# Editing a nanobody against a tRNA-binding domain

The target is the tRNA-binding domain of the phenylalanine--tRNA ligase beta subunit from Synechococcus elongatus. The binding site consists mostly of loops and strands, mixing exposed backbone, hydrophobic side chains and charged groups.

Target sequence: RTWAAGVVVGRVLEREQHPNADRLSVCQVEIGQAEPVTIVCGASNVRADIWVAVATLGSYLPCIDLKLKPTKLRGVRSEGMICSLSELGLTKESEGIHIFPEDAGLQAGQPVG

Starting nanobody: EVQLVESGGGLVQPGGSLRLSCAASGWSFSFNGMYWVRQAPGKGLEWVSEISPDGSSTKYPQSVRGRFTISRDNAKNTLYLQMNSLRPEDTAVYYCAKGYRLNGVFVLSDDLDVRGQGTLVTVSS

Computed backbone of the complex, before any changes:
Amino acid sequence: RTWAAGVVVGRVLEREQHPNADRLSVCQVEIGQAEPVTIVCGASNVRADIWVAVATLGSYLPCIDLKLKPTKLRGVRSEGMICSLSELGLTKESEGIHIFPEDAGLQAGQPVG
Amino acid sequence: EVQLVESGGGLVQPGGSLRLSCAASGWSFSFNGMYWVRQAPGKGLEWVSEISPDGSSTKYPQSVRGRFTISRDNAKNTLYLQMNSLRPEDTAVYYCAKGYRLNGVFVLSDDLDVRGQGTLVTVSS
């Protein structure tokens, strides 16, 4: 009925090519927890040093009917999802993940919305 | 309570045809990419077909290309696999599975968290 709490601002610290999948990236993302989390991302516009929206473990994205849980993807464990606006239900369509402006005063872990 | 139920398996002679169905309940079928996978006796899982949420994109490995056709009916929450020109090596338990969504890309997760119980296809003279 309502979005689950758990979509937060994240800072992508590192991005690497997924070792076993050409179209996937393995990212280290600061989300306000004690350590960065590993997130596998399928978007072509993901890169290091950006601010993004992260659905954290245990959250539910009703627009795409997705409950976030740890998931092993081609041998890499993913601990969340970097989201596009359409995946958040804010637009009908979007190209790639949403990247927040650098000068928006954002902090990793703050709620999105 | 996401559930997937496969049906339509059975015994068929080489060269024959079968149509498998997968009924989905408890979630929005049309928002997800779907897969067919199979497991032959004593073997690991083999990816057999992939279809996008709206049905506009399909993919097949070489082992079944030209013989198998995946389709979906989003109004009925049902996934299909039309299998033609069946061979003895197609003998397997066939499962439908929900794809894991990654920013418009669908990937079959390593543990197949959301799949049905399977339907047995035996191709034998």
């Amino acid at each position: 009925r309502t979005w689950a709490a758990g979509v937060v601002v994240g800072r992508v610290l590192e991005r690497e090519q997924h070792p076993n999948a050409d179209r996937l990236s393995v990212c280290q993302v600061e989300i306000g927890q004690a350590e960065p989390v590993t997130i596998v991302c399928g978007a072509s516009n993901v890169r290091a040093d950006i601010w993004v929206a992260v659905a954290t473990l245990g959250s539910y994205l009703p627009c795409i009917d997705l409950k976030l849980k740890p998931t092993k993807l081609r041998g890499v464990r993913s601990e969340g999802m970097i989201c596009s606006l359409s995946e958040l239900g804010l637009t009908k369509e979007s190209e790639g993940i949403h990247i927040f402006p650098e000068d928006a005063g954002l902090q990793a872990g703050q709620p999105v919305g | 309570e996401v559930q997937l139920v496969e049906s339509g398996g059975g015994l068929v002679q080489p060269g024959g045809s079968l149509r498998l169905s997968c009924a989905a309940s408890g979630w929005s079928f049309s928002f997800n990419g779907m897969y067919w996978v199979r497991q032959a006796p004593g073997k690991g899982l083999e990816w057999v077909s992939e279809i996008s949420p709206d049905g506009s994109s399909t993919k097949y490995p070489q082992s079944v290309r030209g013989r198998f056709t995946i389709s979906r009916d989003n109004a009925k929450n049902t996934l299909y696999l039309q299998m033609n020109s069946l061979r003895p090596e197609d003998t397997a338990v066939y499962y439908c599975a929900k794809g894991y969504r990654l920013n418009g890309v669908f990937v079959l997760s390593d543990d197949l968290d959301v799949r049905g119980q399977g339907t047995l296809v035996t191709v034998s003279s």

Every structure and binding effect here is a prediction model's presumably sensible estimate, and none has been measured. Each variant is compared with the baseline, the best design so far. Numbering runs sequentially along each chain rather than following an antibody scheme.

## 1. N103K/D113E

Q: In the binder's CDR3, Asn103 hydrogen-bonds to target Glu87 and the backbone of Gly42 and Ile82, while Asp113 forms a salt bridge with target Lys69. What do longer side chains do?

A: The variant ranks worse. It has no reliable docking position, and the two edits' effects cannot be separated.

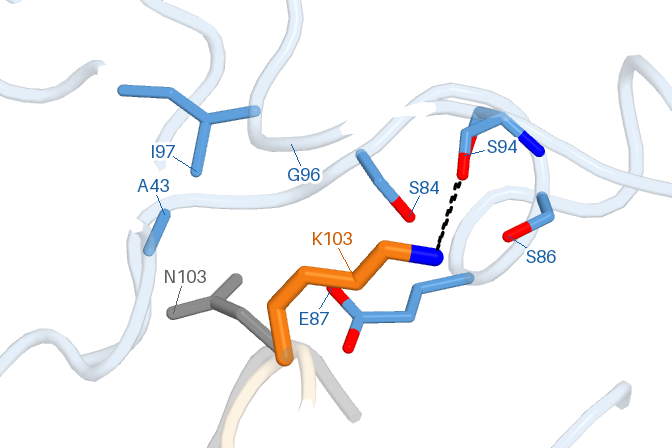
N103K near target Ala43, Glu87 and Ile97, with the old side chain gray, the new one orange and target residues blue. Only one of the repeated predictions is pictured each time, with dashes for its possible hydrogen bonds; some don't hold up in repeat predictions, and the text doesn't count them.

## 2. F31W/D110M

Q: Binder Phe31 rests against target Cys63 and Ile64. Binder Asp110 lies along target Lys72 to Gly75, hydrogen-bonding to the backbone. How do tryptophan and methionine compare?

A: Predicted affinity is lower. The binder's placement becomes uncertain, and either edit could be responsible.

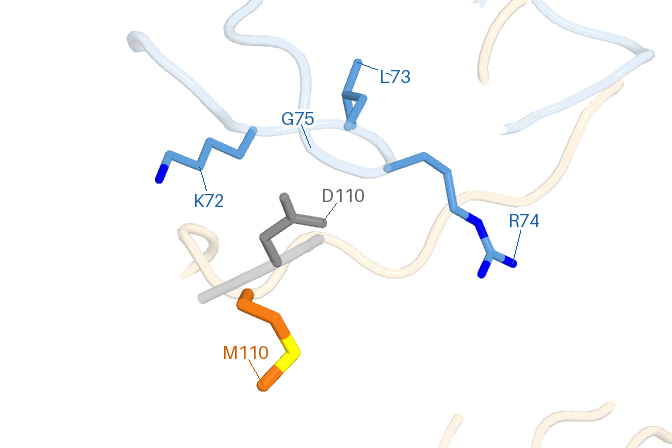
D110M beside target Lys72, Leu73, Arg74 and Gly75.

## 3. S28A/D110M

Q: What if the same Asp110 edit comes with alanine at binder Ser28, whose backbone hydrogen-bonds to target Asp65?

A: The modelled interaction gets weaker, again without a dependable pose. Suspicion falls on the shared D110M, though neither variant isolates it.

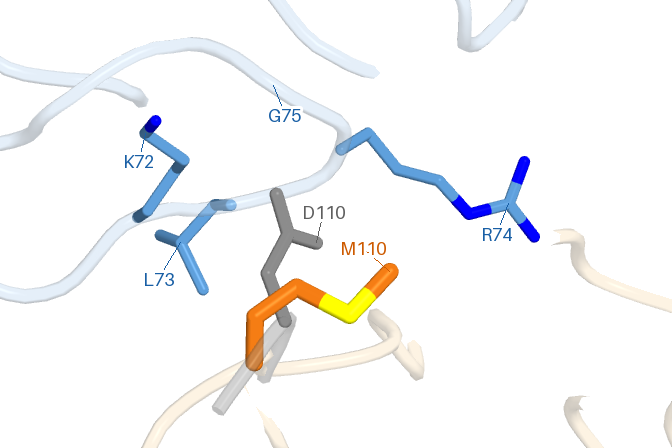
D110M along the target segment from Lys72 to Gly75.

## 4. N103L

Q: Binder Asn103 hydrogen-bonds to target Gly42, Ile82 and Glu87. What happens with leucine, similar in size but nonpolar?

A: Predicted affinity decreases, and no convincing complex forms. Leucine's side chain cannot hydrogen-bond, so it probably leaves those polar groups without partners.

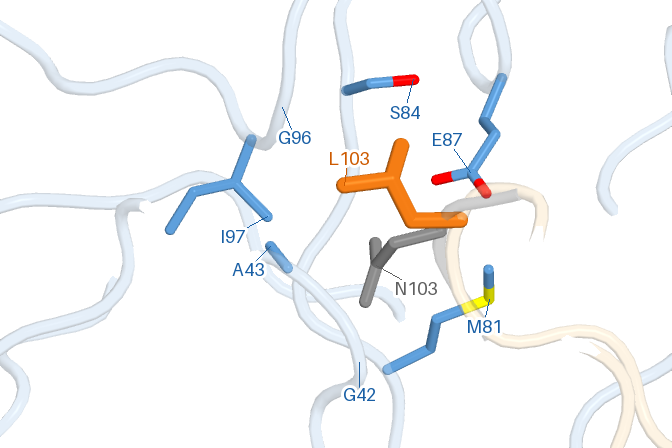
N103L among target Gly42, Ala43, Met81 and Glu87.

## 5. D110Y

Q: The side chain of binder Asp110 bonds to the backbone of target Arg74 and Gly75. How does tyrosine fare there?

A: It ranks worse, with no settled binding geometry. A compact carboxylate suits backbone NH groups, and a bulky ring likely cannot reproduce that fit.

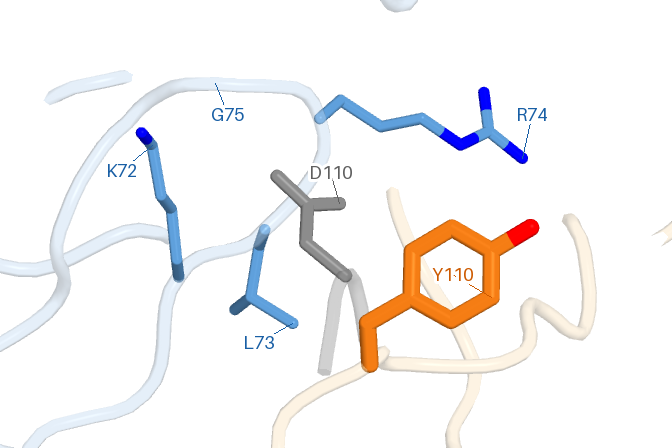
D110Y overlaid on the baseline pose, with target Lys72 to Gly75.

## 6. N32Y/L102V

Q: Binder Asn32, in CDR1, only grazes target Ile64, while binder Leu102 sits against target Leu24, Val40 and Leu73. What follows from enlarging one and shrinking the other?

A: Predicted affinity is far higher, and this becomes the baseline. Tyr32 hydrogen-bonds to the backbone of target Ile64 and Asp65, and Val102 nestles against target Leu24, Val40 and Cys41. Other contacts shift, and binder Arg101 loses its salt bridge to target Glu87. Tyrosine's reach, valine's compact shape or both may explain the gain.

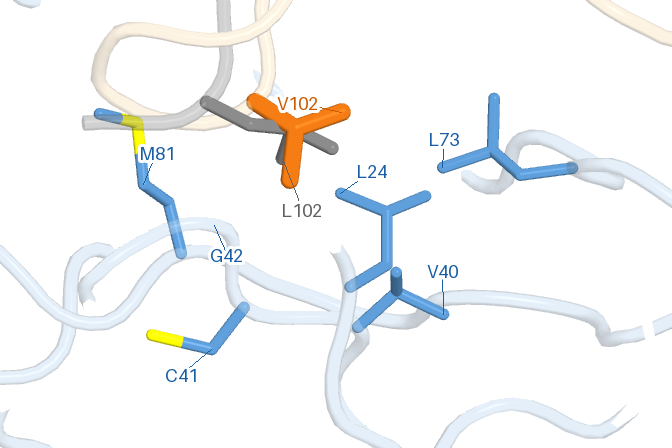
L102V among target Leu24, Val40, Cys41 and Leu73.

## 7. F31K

Q: Binder Phe31 now leans on target Ile64 and Asp65. What does lysine do in its place?

A: The modelled interaction gets weaker. Lys31 hydrogen-bonds to the backbone of target Cys63, which apparently does not make up for the ring's lost packing.

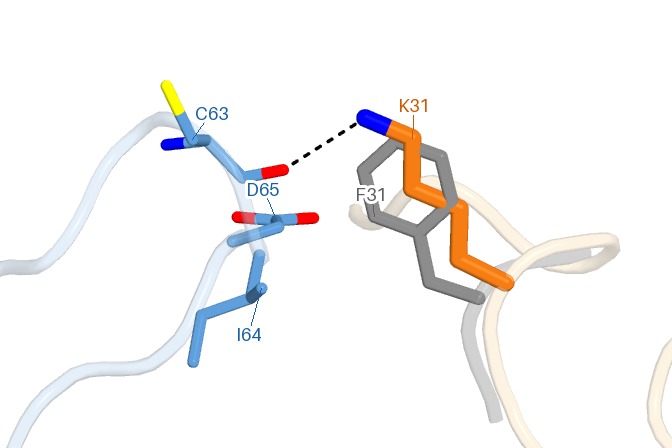
F31K beside target Cys63, Ile64 and Asp65.

## 8. D110W

Q: Binder Asp110 still holds the target backbone at Lys72, Arg74 and Gly75. How does this baseline respond to tryptophan there?

A: Predicted affinity decreases sharply, and the binder cannot be placed with confidence. As with tyrosine, added bulk and the missing carboxylate are the likely causes.

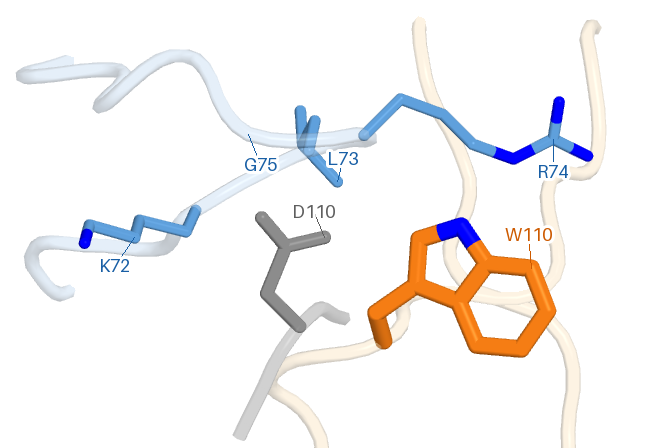
D110W next to target Lys72, Leu73, Arg74 and Gly75.

## 9. S109D

Q: Binder Ser109 makes only glancing contact with target Thr71, Lys72 and Leu73. What does a negative charge do here?

A: The variant ranks better, and the edit is kept. Asp109 touches the same residues just as lightly, so contacts do not explain the result. Longer-range attraction to this positively charged target segment is one possibility.

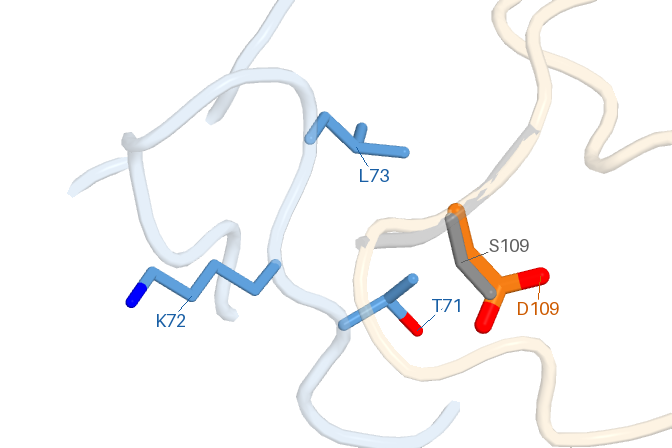
S109D near target Thr71, Lys72 and Leu73.

## 10. V105Y/V107I

Q: Binder Val105 contacts target Arg23, Leu24 and Gly42, while binder Val107 brushes target Leu24 and Leu73. What if both grow?

A: Predicted affinity increases, and both edits join the baseline. Tyr105 lies against target Arg23 and Gly42 and hydrogen-bonds to the Arg23 backbone, while Ile107 presses on target Leu73. Fuller coverage of the surface may help, although binder Val102 loses contact with target Val40 and Cys41.

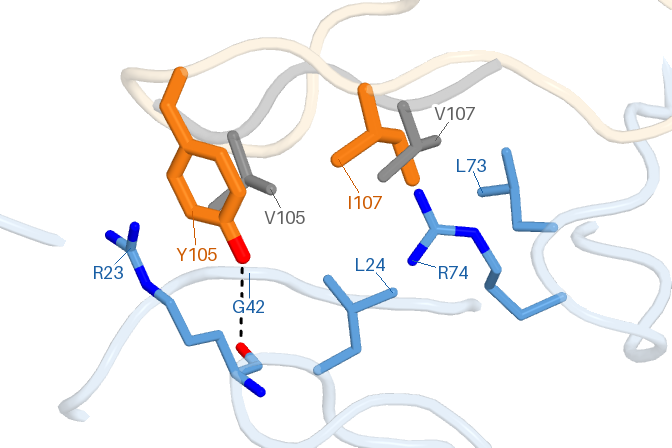
V105Y/V107I with target Arg23, Leu24, Gly42, Leu73 and Arg74.

## 11. D110F/D113W

Q: Binder Asp110 bonds to target backbone around Arg74, and binder Asp113 pairs with target Lys69. What happens when both become aromatic?

A: The modelled interaction gets much weaker, leaving no trustworthy pose. This fits the earlier Asp110 replacements, though D113W may contribute.

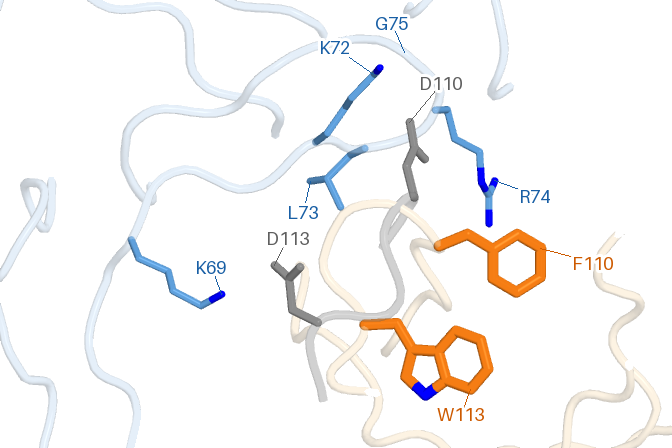
D110F/D113W overlaid on the baseline pose, with target Lys69 and Lys72 to Gly75.

## 12. F31H/Y105W

Q: Binder Phe31 meets target Ile64 and Asp65, and binder Tyr105 meets target Arg23 and Gly42. How do different rings compare?

A: The pair ranks worse. His31 hardly reaches the target, whereas Trp105 keeps its packing partners and bonds to the backbone of target Gly42. Lost packing at position 31 would echo F31K, but that edit is not isolated here.

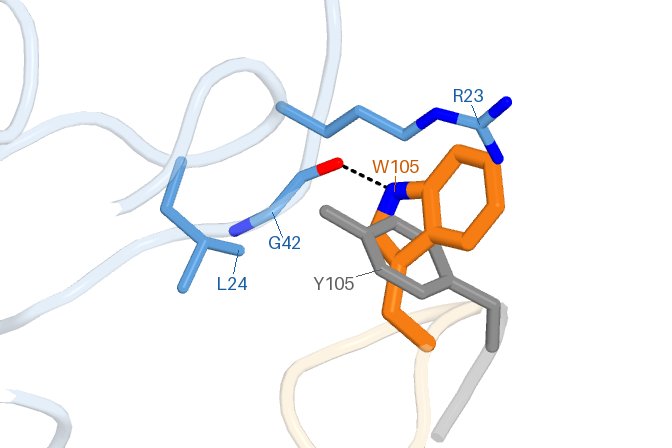
Y105W beside target Arg23, Leu24 and Gly42.

## 13. Y105N

Q: Binder Tyr105 covers target Arg23 and Gly42 and bonds to the Arg23 backbone. What about the smaller asparagine?

A: Predicted affinity is essentially unchanged, and the baseline keeps tyrosine. Asn105 makes no lasting target contact, suggesting that the tyrosine's contacts contribute little.

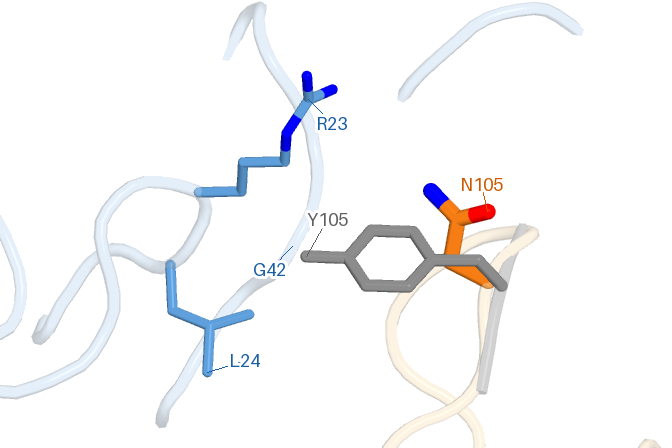
Y105N near target Arg23, Leu24 and Gly42.

## 14. N103G/D109S

Q: Binder Asn103 bonds to target Gly42, Ile82 and Glu87, and binder Asp109 now rests on target Thr71. What do glycine and serine do?

A: Predicted affinity is much lower. Gly103 makes a backbone hydrogen bond to target Ala43, but the asparagine's network is gone, and Ser109 only skims the target. Both edits probably cost something, given variants 4 and 9.

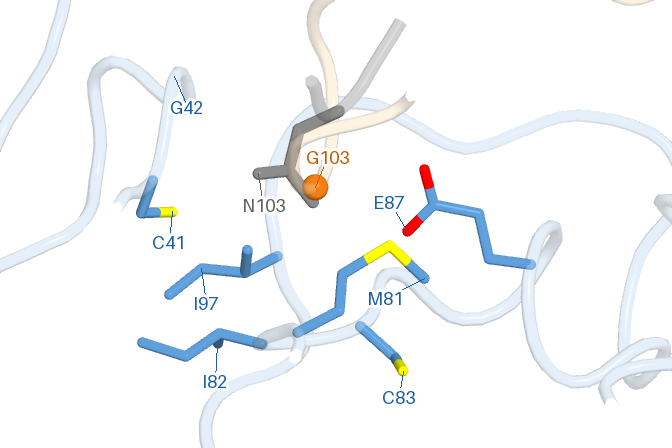
N103G among target Gly42, Ile82, Cys83 and Glu87.

## 15. D113R

Q: Binder Asp113 forms a salt bridge with target Lys69. What does reversing its charge do?

A: The variant ranks about the same, so aspartate stays. Arg113 scarcely contacts that lysine. The bridge seems dispensable, perhaps because water competes for both charges.

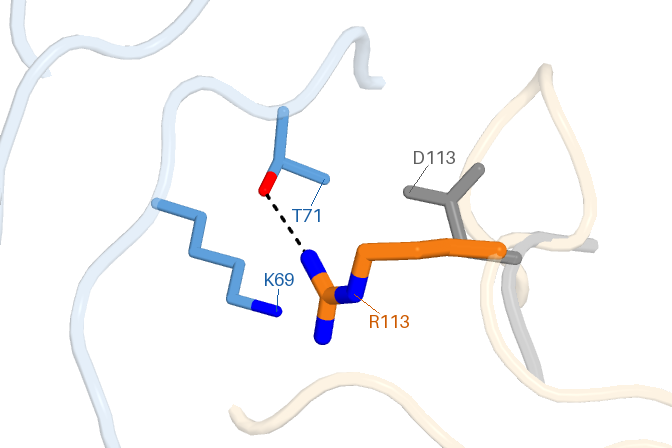
D113R near target Lys69 and Thr71.

## 16. Y100T

Q: Binder Tyr100 lies against target Thr71 and Leu73. How does threonine compare?

A: The modelled interaction gets stronger, making this the baseline. Thr100 itself has little contact, but binder Val102 now reaches target Val40, Cys41 and Leu73. Removing the ring may let CDR3 settle against this hydrophobic patch.

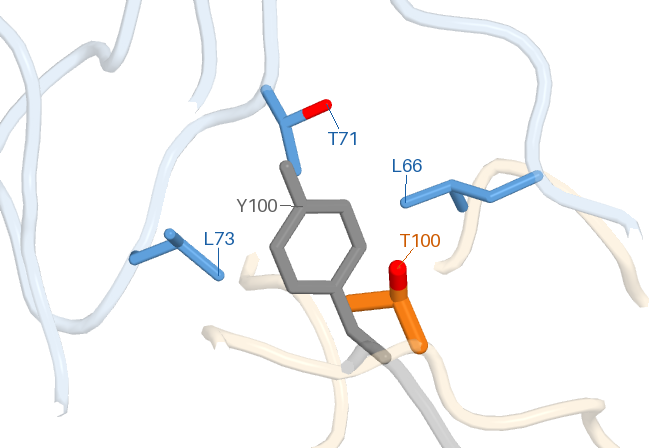
Y100T beside target Leu66, Thr71 and Leu73.

## 17. I107V

Q: Binder Ile107 sits against target Leu73 and Arg74. What happens on returning to valine, one carbon smaller?

A: Predicted affinity decreases. Val107 only grazes those residues, so isoleucine's extra reach probably matters. Together with Y105N, this points to I107 as the likelier source of the gain in variant 10.

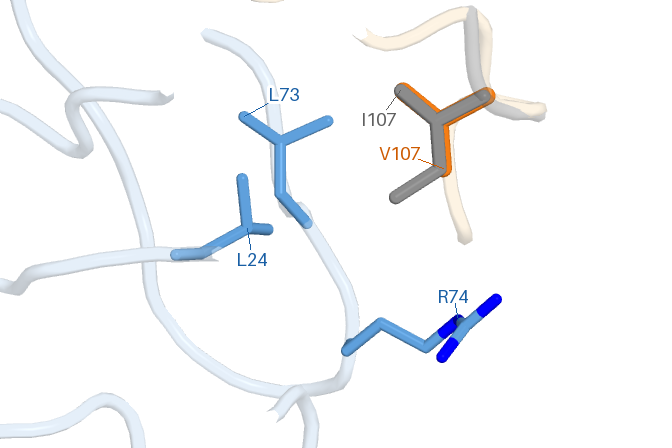
I107V with target Leu24, Leu73 and Arg74.

## 18. R101G/I107T

Q: Binder Arg101 touches target Ile64 and again pairs with target Glu87, while binder Ile107 contacts target Leu73 and Arg74. What do glycine and threonine bring?

A: The variant ranks far worse and has no well-defined pose. Lost packing, the missing salt bridge and a floppier loop could all contribute.

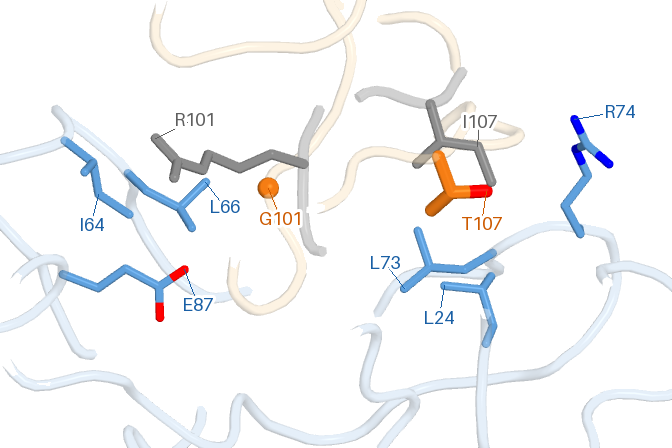
R101G/I107T with target Ile64, Leu73, Arg74 and Glu87.

## What this target wants

The best design is variant 16, which carries N32Y/Y100T/L102V/V105Y/V107I/S109D. It ranks far better than the start, and its interface is predicted with confidence.

Final sequence: EVQLVESGGGLVQPGGSLRLSCAASGWSFSFYGMYWVRQAPGKGLEWVSEISPDGSSTKYPQSVRGRFTISRDNAKNTLYLQMNSLRPEDTAVYYCAKGTRVNGYFILDDDLDVRGQGTLVTVSS

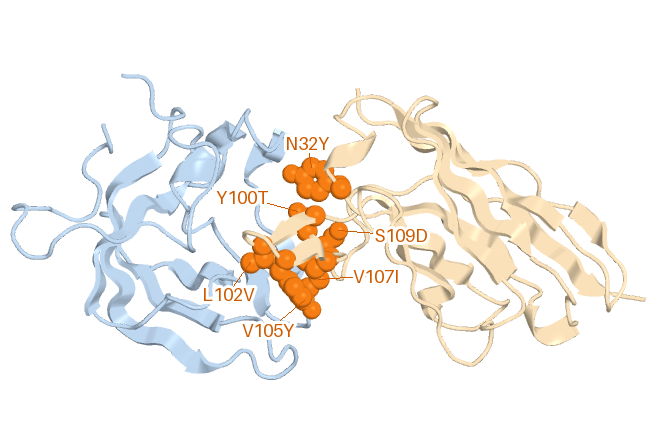
The final complex, with the target pale blue, the binder pale orange and side chains that differ from the start as orange spheres.

The predictions favor short polar side chains in CDR3 that satisfy exposed target backbone: Asn103 against target Gly42 and Ile82, with a further bond to Glu87, and Asp110 along target Lys72 to Gly75. Every variant replacing either ranks worse.

Around these anchors, they favor closely fitted hydrophobic groups. Binder Val102 meets the target patch of Leu24, Val40, Cys41 and Leu73, binder Ile107 covers target Leu73 and Arg74, and binder Phe31 rests on target Ile64 and Asp65. Binder Tyr32 reaches target backbone and binder Arg101 pairs with target Glu87, although positions 32, 101 and 102 are only edited in pairs.

At the binder's margins, the predictions prefer threonine to tyrosine at 100 and aspartate to serine at 109, while 105 and 113 tolerate some change. They argue against aromatic bulk at 110, losing the amide at 103, lysine at 31 and a smaller side chain at 107.